Q: What surface of the target does this antibody Fv cover?

A: It covers a strand, a neighbouring helix and the adjoining loops of the molybdopterin synthase sulfur carrier subunit from Gammaproteobacteria. All structures and binding outcomes here are computed rather than measured.

Q: Here is the target sequence: MASRGQSVKVLFFAKLREQLGSSGLELDIPACTVAELKQALITHSQGAWREALEQDNLICAVNQGVAHDQRQVEPGDEVAFFPPVTGG

And here is the starting Fv: VH: EVQLVQSGAEVKKPGESLKISCKGSGYHRFVSLFGWVRQMPGKGLEWMGIIDLFFSEIRYSPSFQGQVTISADKSITTAYLQWSSLKASDTAMYYCARYGEEDKYTFAYWGQGTLVTVSS VL: DIVMTQTPLSSPVTLGQPASISCRSSQSLVNSDGDNTLSWLQQRPGQPPRLLIYKASNRFSGVPDRFSGSGAGTDFTLKISRVEAEDVGVYYCMQALNKYYTFGGGTKVEIK

Here is the predicted structure of the unmutated complex.
Amino acid sequence: MASRGQSVKVLFFAKLREQLGSSGLELDIPACTVAELKQALITHSQGAWREALEQDNLICAVNQGVAHDQRQVEPGDEVAFFPPVTGG
Amino acid sequence: EVQLVQSGAEVKKPGESLKISCKGSGYHRFVSLFGWVRQMPGKGLEWMGIIDLFFSEIRYSPSFQGQVTISADKSITTAYLQWSSLKASDTAMYYCARYGEEDKYTFAYWGQGTLVTVSS
Amino acid sequence: DIVMTQTPLSSPVTLGQPASISCRSSQSLVNSDGDNTLSWLQQRPGQPPRLLIYKASNRFSGVPDRFSGSGAGTDFTLKISRVEAEDVGVYYCMQALNKYYTFGGGTKVEIK
């Protein structure tokens, strides 16, 4: 279960759920950037999530605000990932 | 500097309980995995199990499932290995190990070992 | 379960000569990133294990360049180019695929 400290809540939406086989998870991880969070997730999956999480134009939101890879994530934050929006 | 300091040697009798510890220190940003390894006298290394503090996951080797309990206290960065009832065959050196940084996929840091002797 | 088979069991070596240790796994150790999840450890007499090589061929920090690892998939080799007195000990391969771990039986390197 999560530690006594605040966790980072990670959510996956739309086709990412199917690609990753997960709707999300909670991590007890120190403060990091979005890029570092992605790498922790990729390493945890032993690379299985790399294709999805490193795809171009992946959309990330931190506490419901669109964020880039350098955005700081703190314990207690909610980080959501969405697949890229593709033109029809 | 990453350091793992294990609790001291133990001399126990069959049937007694035991909990040994491994305290980690030093900077290592995303290292959450502690592993436990047994080495019986004169024998090789045997993986017992791991605990992943970031992802809240415990895994045991099939040989040790149900034989020991692995746990941790994140607030003091300490992993534990427990027996509810020791046997003479539990006499061994027990090492803790901590995963290396990033995607090395291996235990880079090792404790000094805890010698457990179980005899009547 | 992944079985790790290590040969030879014992490798007596003349000081300054090379040593070569083989490790074979019962299945491929390649993970989803294409990395070989195979490590080599050294255990000197009376000491805890020490990491030498990770991901088949990468030397860990502080490991002398006389140690090298090679191989992929199921067949791996650790080489010591010029054995020194401090290299005496038991060497283990270890696999780490999918957060499950298995050690080889060990190879004792000693000076003859």

How are the residues named?

A: HC and LC mark the antibody's heavy and light chains, and residues with neither label are the target's. Numbering runs sequentially along each chain, following no antibody scheme. Each trial makes a swap in the template, the best design so far.

Q: What does HC Phe55→Leu do in CDR-H2?

A: It is predicted to destabilize the complex greatly. The phenylalanine lies against Leu25, Leu27, Leu41 and His44, whereas the leucine variant cannot be placed reliably on the target. This largely hydrophobic patch probably needs the broad ring.

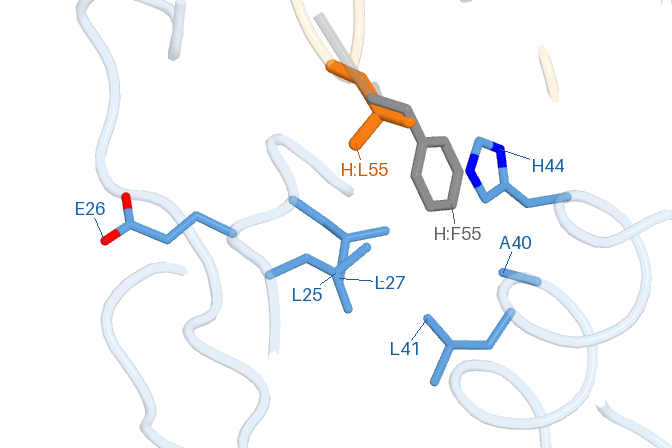
HC Phe55→Leu is overlaid on the template's pose, old side chain gray and new orange, with target residues including Leu25, Leu27, Leu41 and His44 in blue. In every panel, a dashed line is a polar contact in that particular model; the text counts only contacts that most of the models share.

Q: And LC Thr37→Ser, in CDR-L1?

A: That is far inferior by the score. Threonine only grazes Gln46, yet removing its methyl group leaves no dependable binding pose. So faint a contact does not explain the loss.

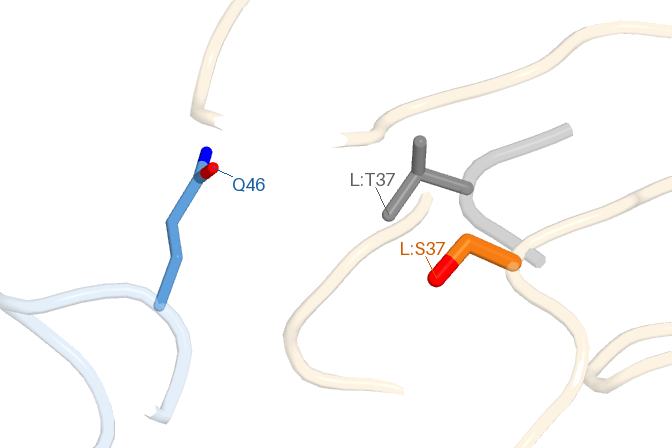
LC Thr37→Ser is shown with target Gln46.

Q: How does HC Arg29→Lys fare in CDR-H1?

A: It is about level by the score, so arginine stays. Lysine keeps the salt bridge to Glu36 but drops the hydrogen bond to the Ala31 backbone, suggesting that this bond adds little.

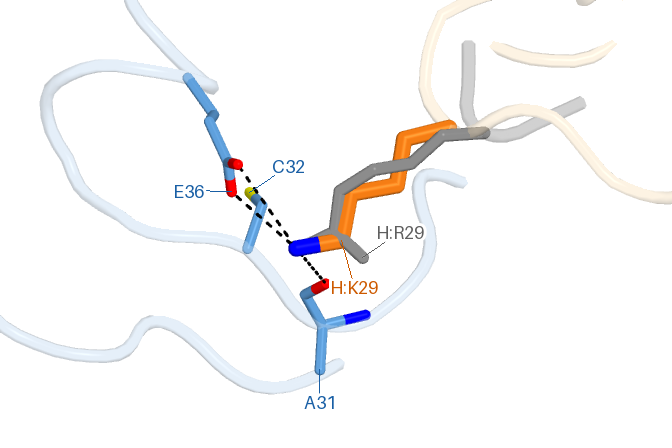
HC Arg29→Lys appears beside target Ala31, Cys32 and Glu36.

Q: What about HC Asp52→Asn, in CDR-H2?

A: The swap is predicted to destabilize the complex severely. Aspartate only brushes His44, and with asparagine the binding pose becomes uncertain. Their shapes are similar, so the negative charge may matter, though the contact alone does not establish that.

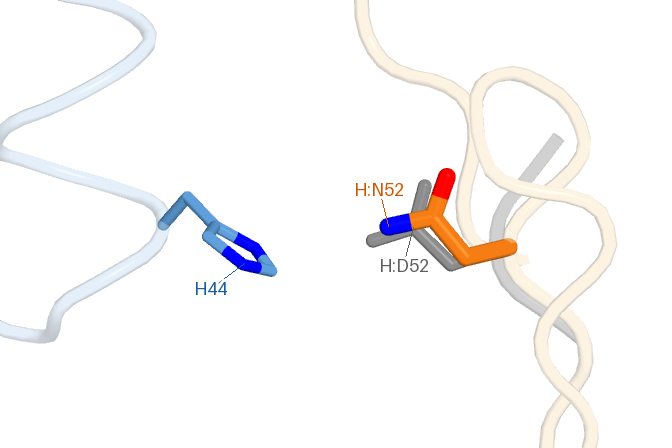
HC Asp52→Asn is overlaid on the template's pose near target His44.

Q: What follows from HC Tyr99→Gly, in CDR-H3?

A: This variant is far superior by the score and becomes the template. Tyrosine scarcely reaches Gln46, and glycine makes no lasting contact. LC Asp33 also leaves Gly47, and LC Ala96 loses its backbone hydrogen bond to Gln46. These losses cannot explain the gain; perhaps removing the ring relieves crowding or lets the loop settle differently.

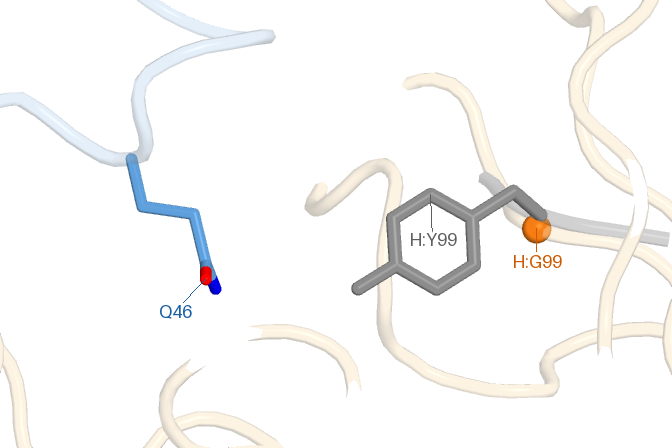
HC Tyr99→Gly is drawn with target Gln46.

Q: And HC Tyr27→Met, in CDR-H1?

A: Predicted stability is essentially unchanged, and the template keeps tyrosine. Neither side chain holds a consistent target contact here. LC Asn98 loses its backbone hydrogen bond to Gln46 at no evident cost.

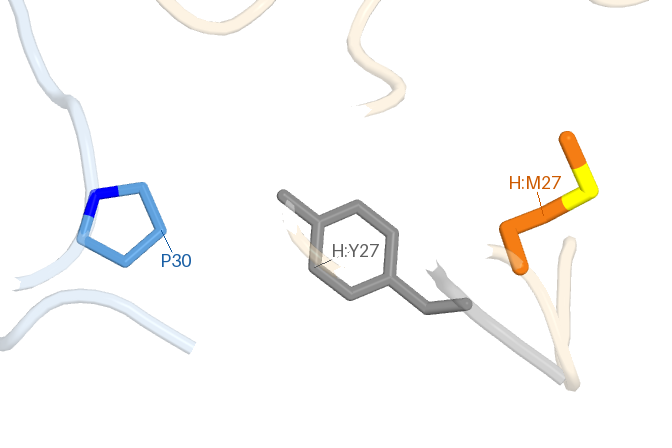
HC Tyr27→Met is shown with target Pro30.

Q: What happens with HC Tyr105→Trp, in CDR-H3?

A: It is predicted to stabilize the complex and is carried forward. Tyrosine rests against Thr43 and Gln46, while tryptophan hydrogen-bonds to the Thr43 backbone and covers His44 and Gln46. HC Asp52 and HC Glu57 also come against His44, the latter with a hydrogen bond. The indole seems to suit this end of the helix by combining a wide face with an NH donor.

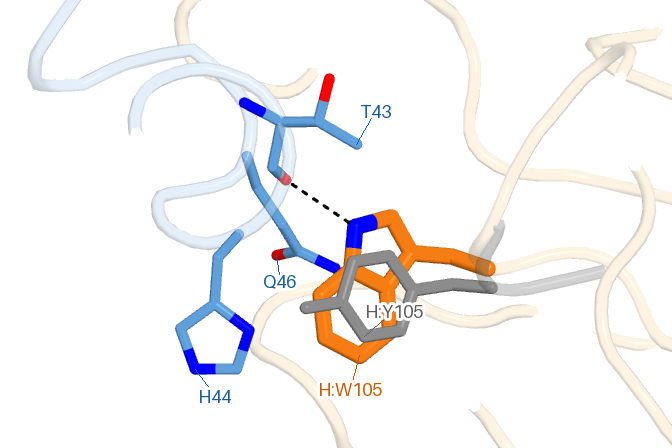
HC Tyr105→Trp appears with target Thr43, His44 and Gln46.

Q: How about HC Trp105→Leu at the same position?

A: Leucine is far inferior by the score. It touches Thr43 and Gln46 but misses His44, and its side chain cannot donate the hydrogen bond to Thr43. His44 also loses its contact with HC Asp52 and its bond to HC Glu57. Hydrophobicity alone appears insufficient here.

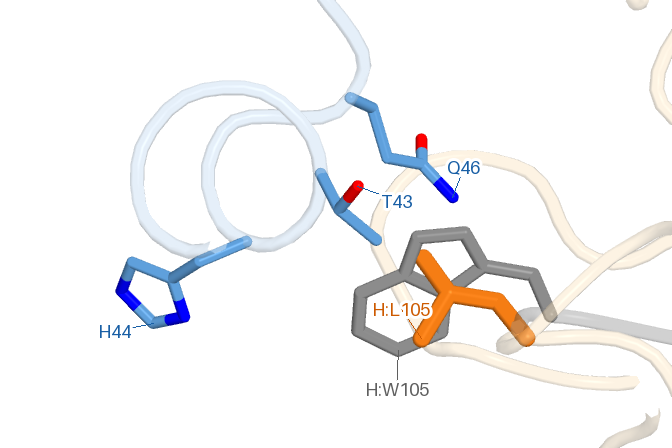
HC Trp105→Leu is drawn beside target Thr43, His44 and Gln46.

Q: What does HC Lys104→Asn do next door?

A: It is predicted to destabilize the complex sharply. Both residues hydrogen-bond to His44, but lysine lies along Thr43, whereas asparagine sits against His44. HC Phe30 also shifts from Pro30 and Glu36 toward Ala40 and His44. Lysine's reach or charge may help keep the surrounding loops aligned on the target.

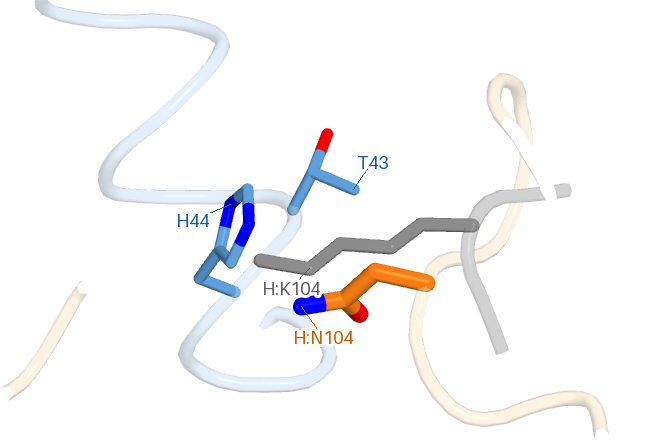
HC Lys104→Asn is shown with target Thr43 and His44.

Q: And the trial of HC Trp105→Thr?

A: By the score, it is far inferior. Threonine touches and hydrogen-bonds to Gln46 but gives up tryptophan's contacts with Thr43 and His44. As with leucine, HC Asp52 comes away from His44 and HC Glu57 loses its bond there. A small polar residue probably cannot span the site.

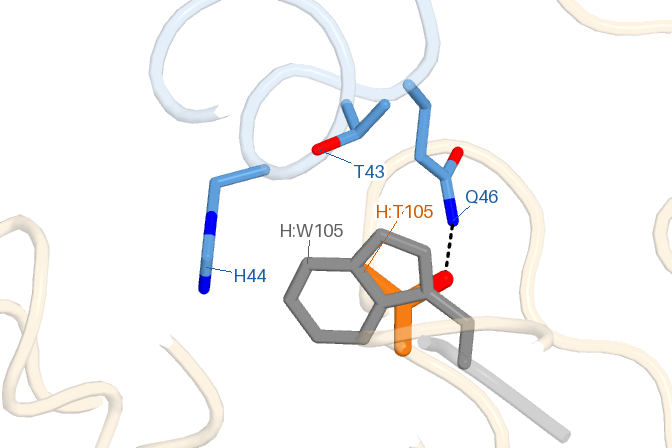
HC Trp105→Thr appears beside target Thr43, His44 and Gln46.

Q: What comes of LC Ser32→Asp, in CDR-L1?

A: The two are roughly tied by the score, so serine remains. Aspartate keeps serine's contact with Gly47, adds Ala48 and forms a backbone-to-backbone hydrogen bond with Gln46. Extra contacts on this loop evidently need not improve predicted binding.

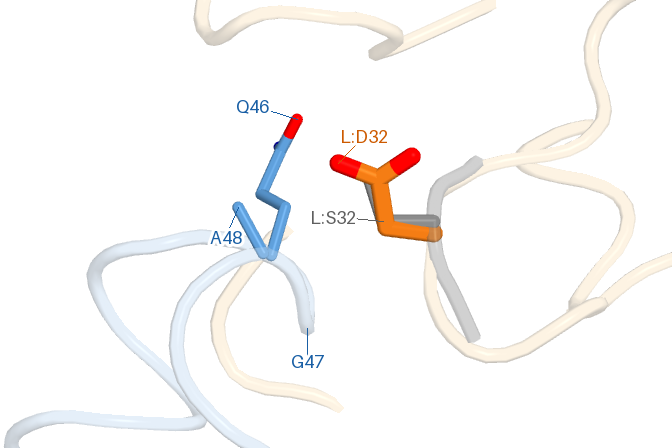
LC Ser32→Asp is drawn with target Gln46, Gly47 and Ala48.

Q: How does HC Phe55→Ile fare in CDR-H2?

A: Isoleucine is predicted to destabilize the complex greatly. It still meets Leu25, Leu27 and His44 but no longer reaches Leu41. HC Phe30 comes off Glu36, and His44 loses its HC Asp52 contact and HC Glu57 bond. Together with the leucine result, this suggests that smaller aliphatic side chains underfill the space between strand and helix.

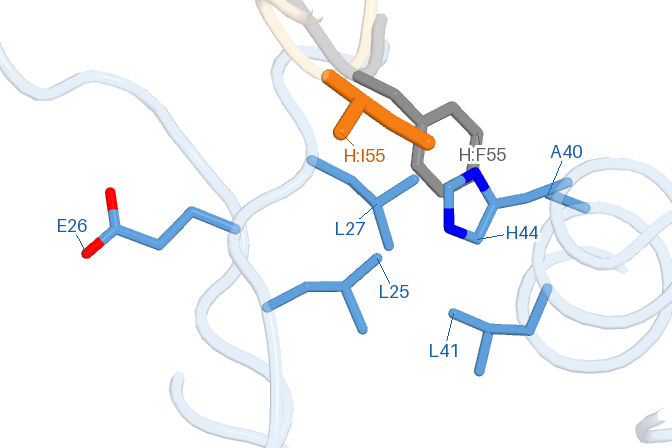
HC Phe55→Ile is shown with target residues including Leu25, Leu27, Leu41 and His44.

Q: And its neighbour, HC Phe54→Ile?

A: This swap is superior by the score and enters the template. Isoleucine preserves the backbone-to-backbone hydrogen bond with Asp28 and the packing against Asp28 and Ile29, while trading Pro30 for Leu27. Nearby, HC Phe55 gains Ala40, and HC Asp52 goes from touching His44 to hydrogen-bonding with it. A compact, beta-branched side chain may fit better along the target's strand.

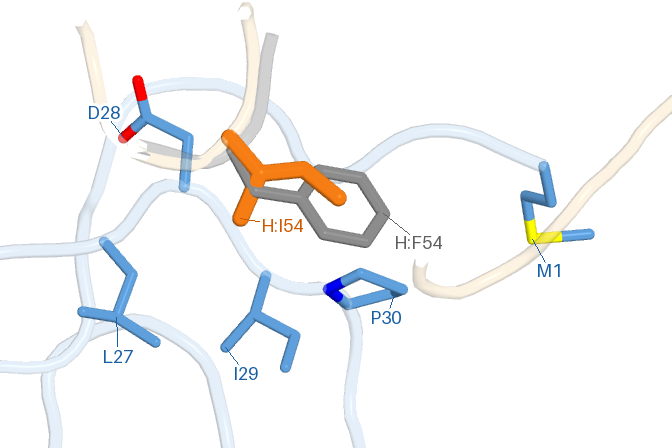
HC Phe54→Ile appears with target Met1, Leu27, Asp28, Ile29 and Pro30.

Q: What does HC Trp105→Leu do on this template?

A: It is inferior by the score, so tryptophan stays. Leucine now touches only Gln46, and HC Asp52, HC Glu57 and HC Lys104 all lose hydrogen bonds to His44. This supports the idea that the indole helps organize its neighbours around that histidine.

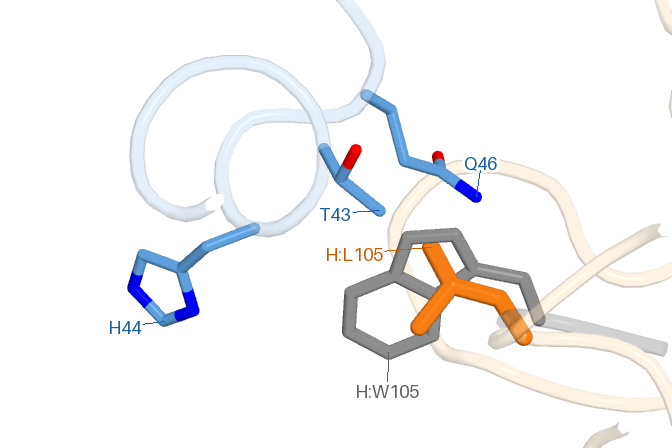
HC Trp105→Leu is shown with target Thr43, His44 and Gln46.

Q: What about HC Leu53→Thr, in CDR-H2?

A: Predicted stability hardly moves, and leucine is retained. Either residue merely skims Asp28. HC Ser56 gains a hydrogen bond to Asp28, while HC Asp52 exchanges its bond to His44 for simple contact, changes that may offset each other.

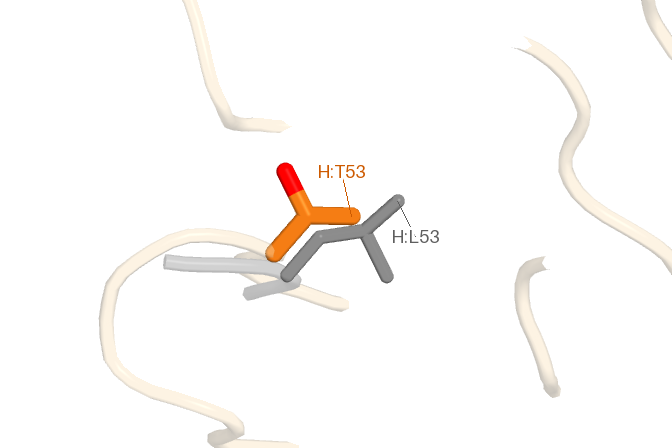
HC Leu53→Thr is shown with no target residue near enough to draw.

Q: Which design ranks best overall?

A: The one carrying HC Tyr99→Gly + HC Tyr105→Trp + HC Phe54→Ile. It is far superior to the start by the score, and its interface is predicted with confidence.

Its sequence is: VH: EVQLVQSGAEVKKPGESLKISCKGSGYHRFVSLFGWVRQMPGKGLEWMGIIDLIFSEIRYSPSFQGQVTISADKSITTAYLQWSSLKASDTAMYYCARGGEEDKWTFAYWGQGTLVTVSS VL: DIVMTQTPLSSPVTLGQPASISCRSSQSLVNSDGDNTLSWLQQRPGQPPRLLIYKASNRFSGVPDRFSGSGAGTDFTLKISRVEAEDVGVYYCMQALNKYYTFGGGTKVEIK

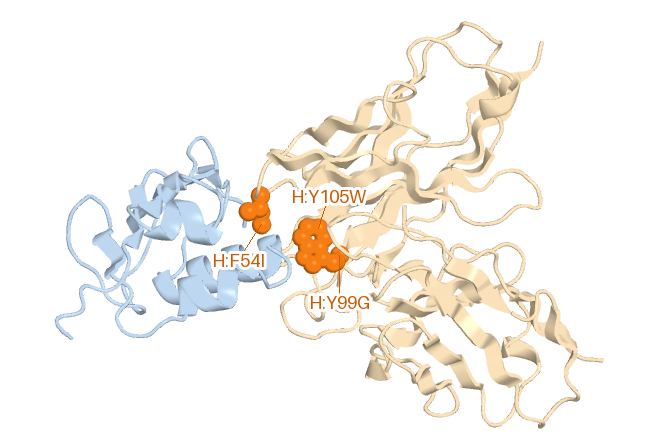
The whole final complex shows the target in pale blue and the Fv in pale orange, with side chains that differ from the start as orange spheres.

Q: What does this target want from a binder?

A: Along the strand, the predictions favor isoleucine at HC 54, its backbone paired with Asp28, and an aromatic ring at HC 55 reaching across to Leu41. Around His44, they favor an acidic HC Asp52, a long, positive HC Lys104 and the broad, hydrogen-bonding HC Trp105, with glycine preferred to tyrosine at HC 99. HC Glu57 and LC Lys99 also bond to His44, HC Phe30 covers Ile29 and Cys32, and salt bridges join HC Lys74 to Asp28 and LC Asp33 to Arg50, though no swap tests these directly. Either arginine or lysine at HC 29 serves Glu36.

The predictions disfavor shrinking HC Phe55 or HC Trp105, replacing HC Asp52 or HC Lys104 with a neutral amide, and trimming LC Thr37 to serine, however slight its contact looks.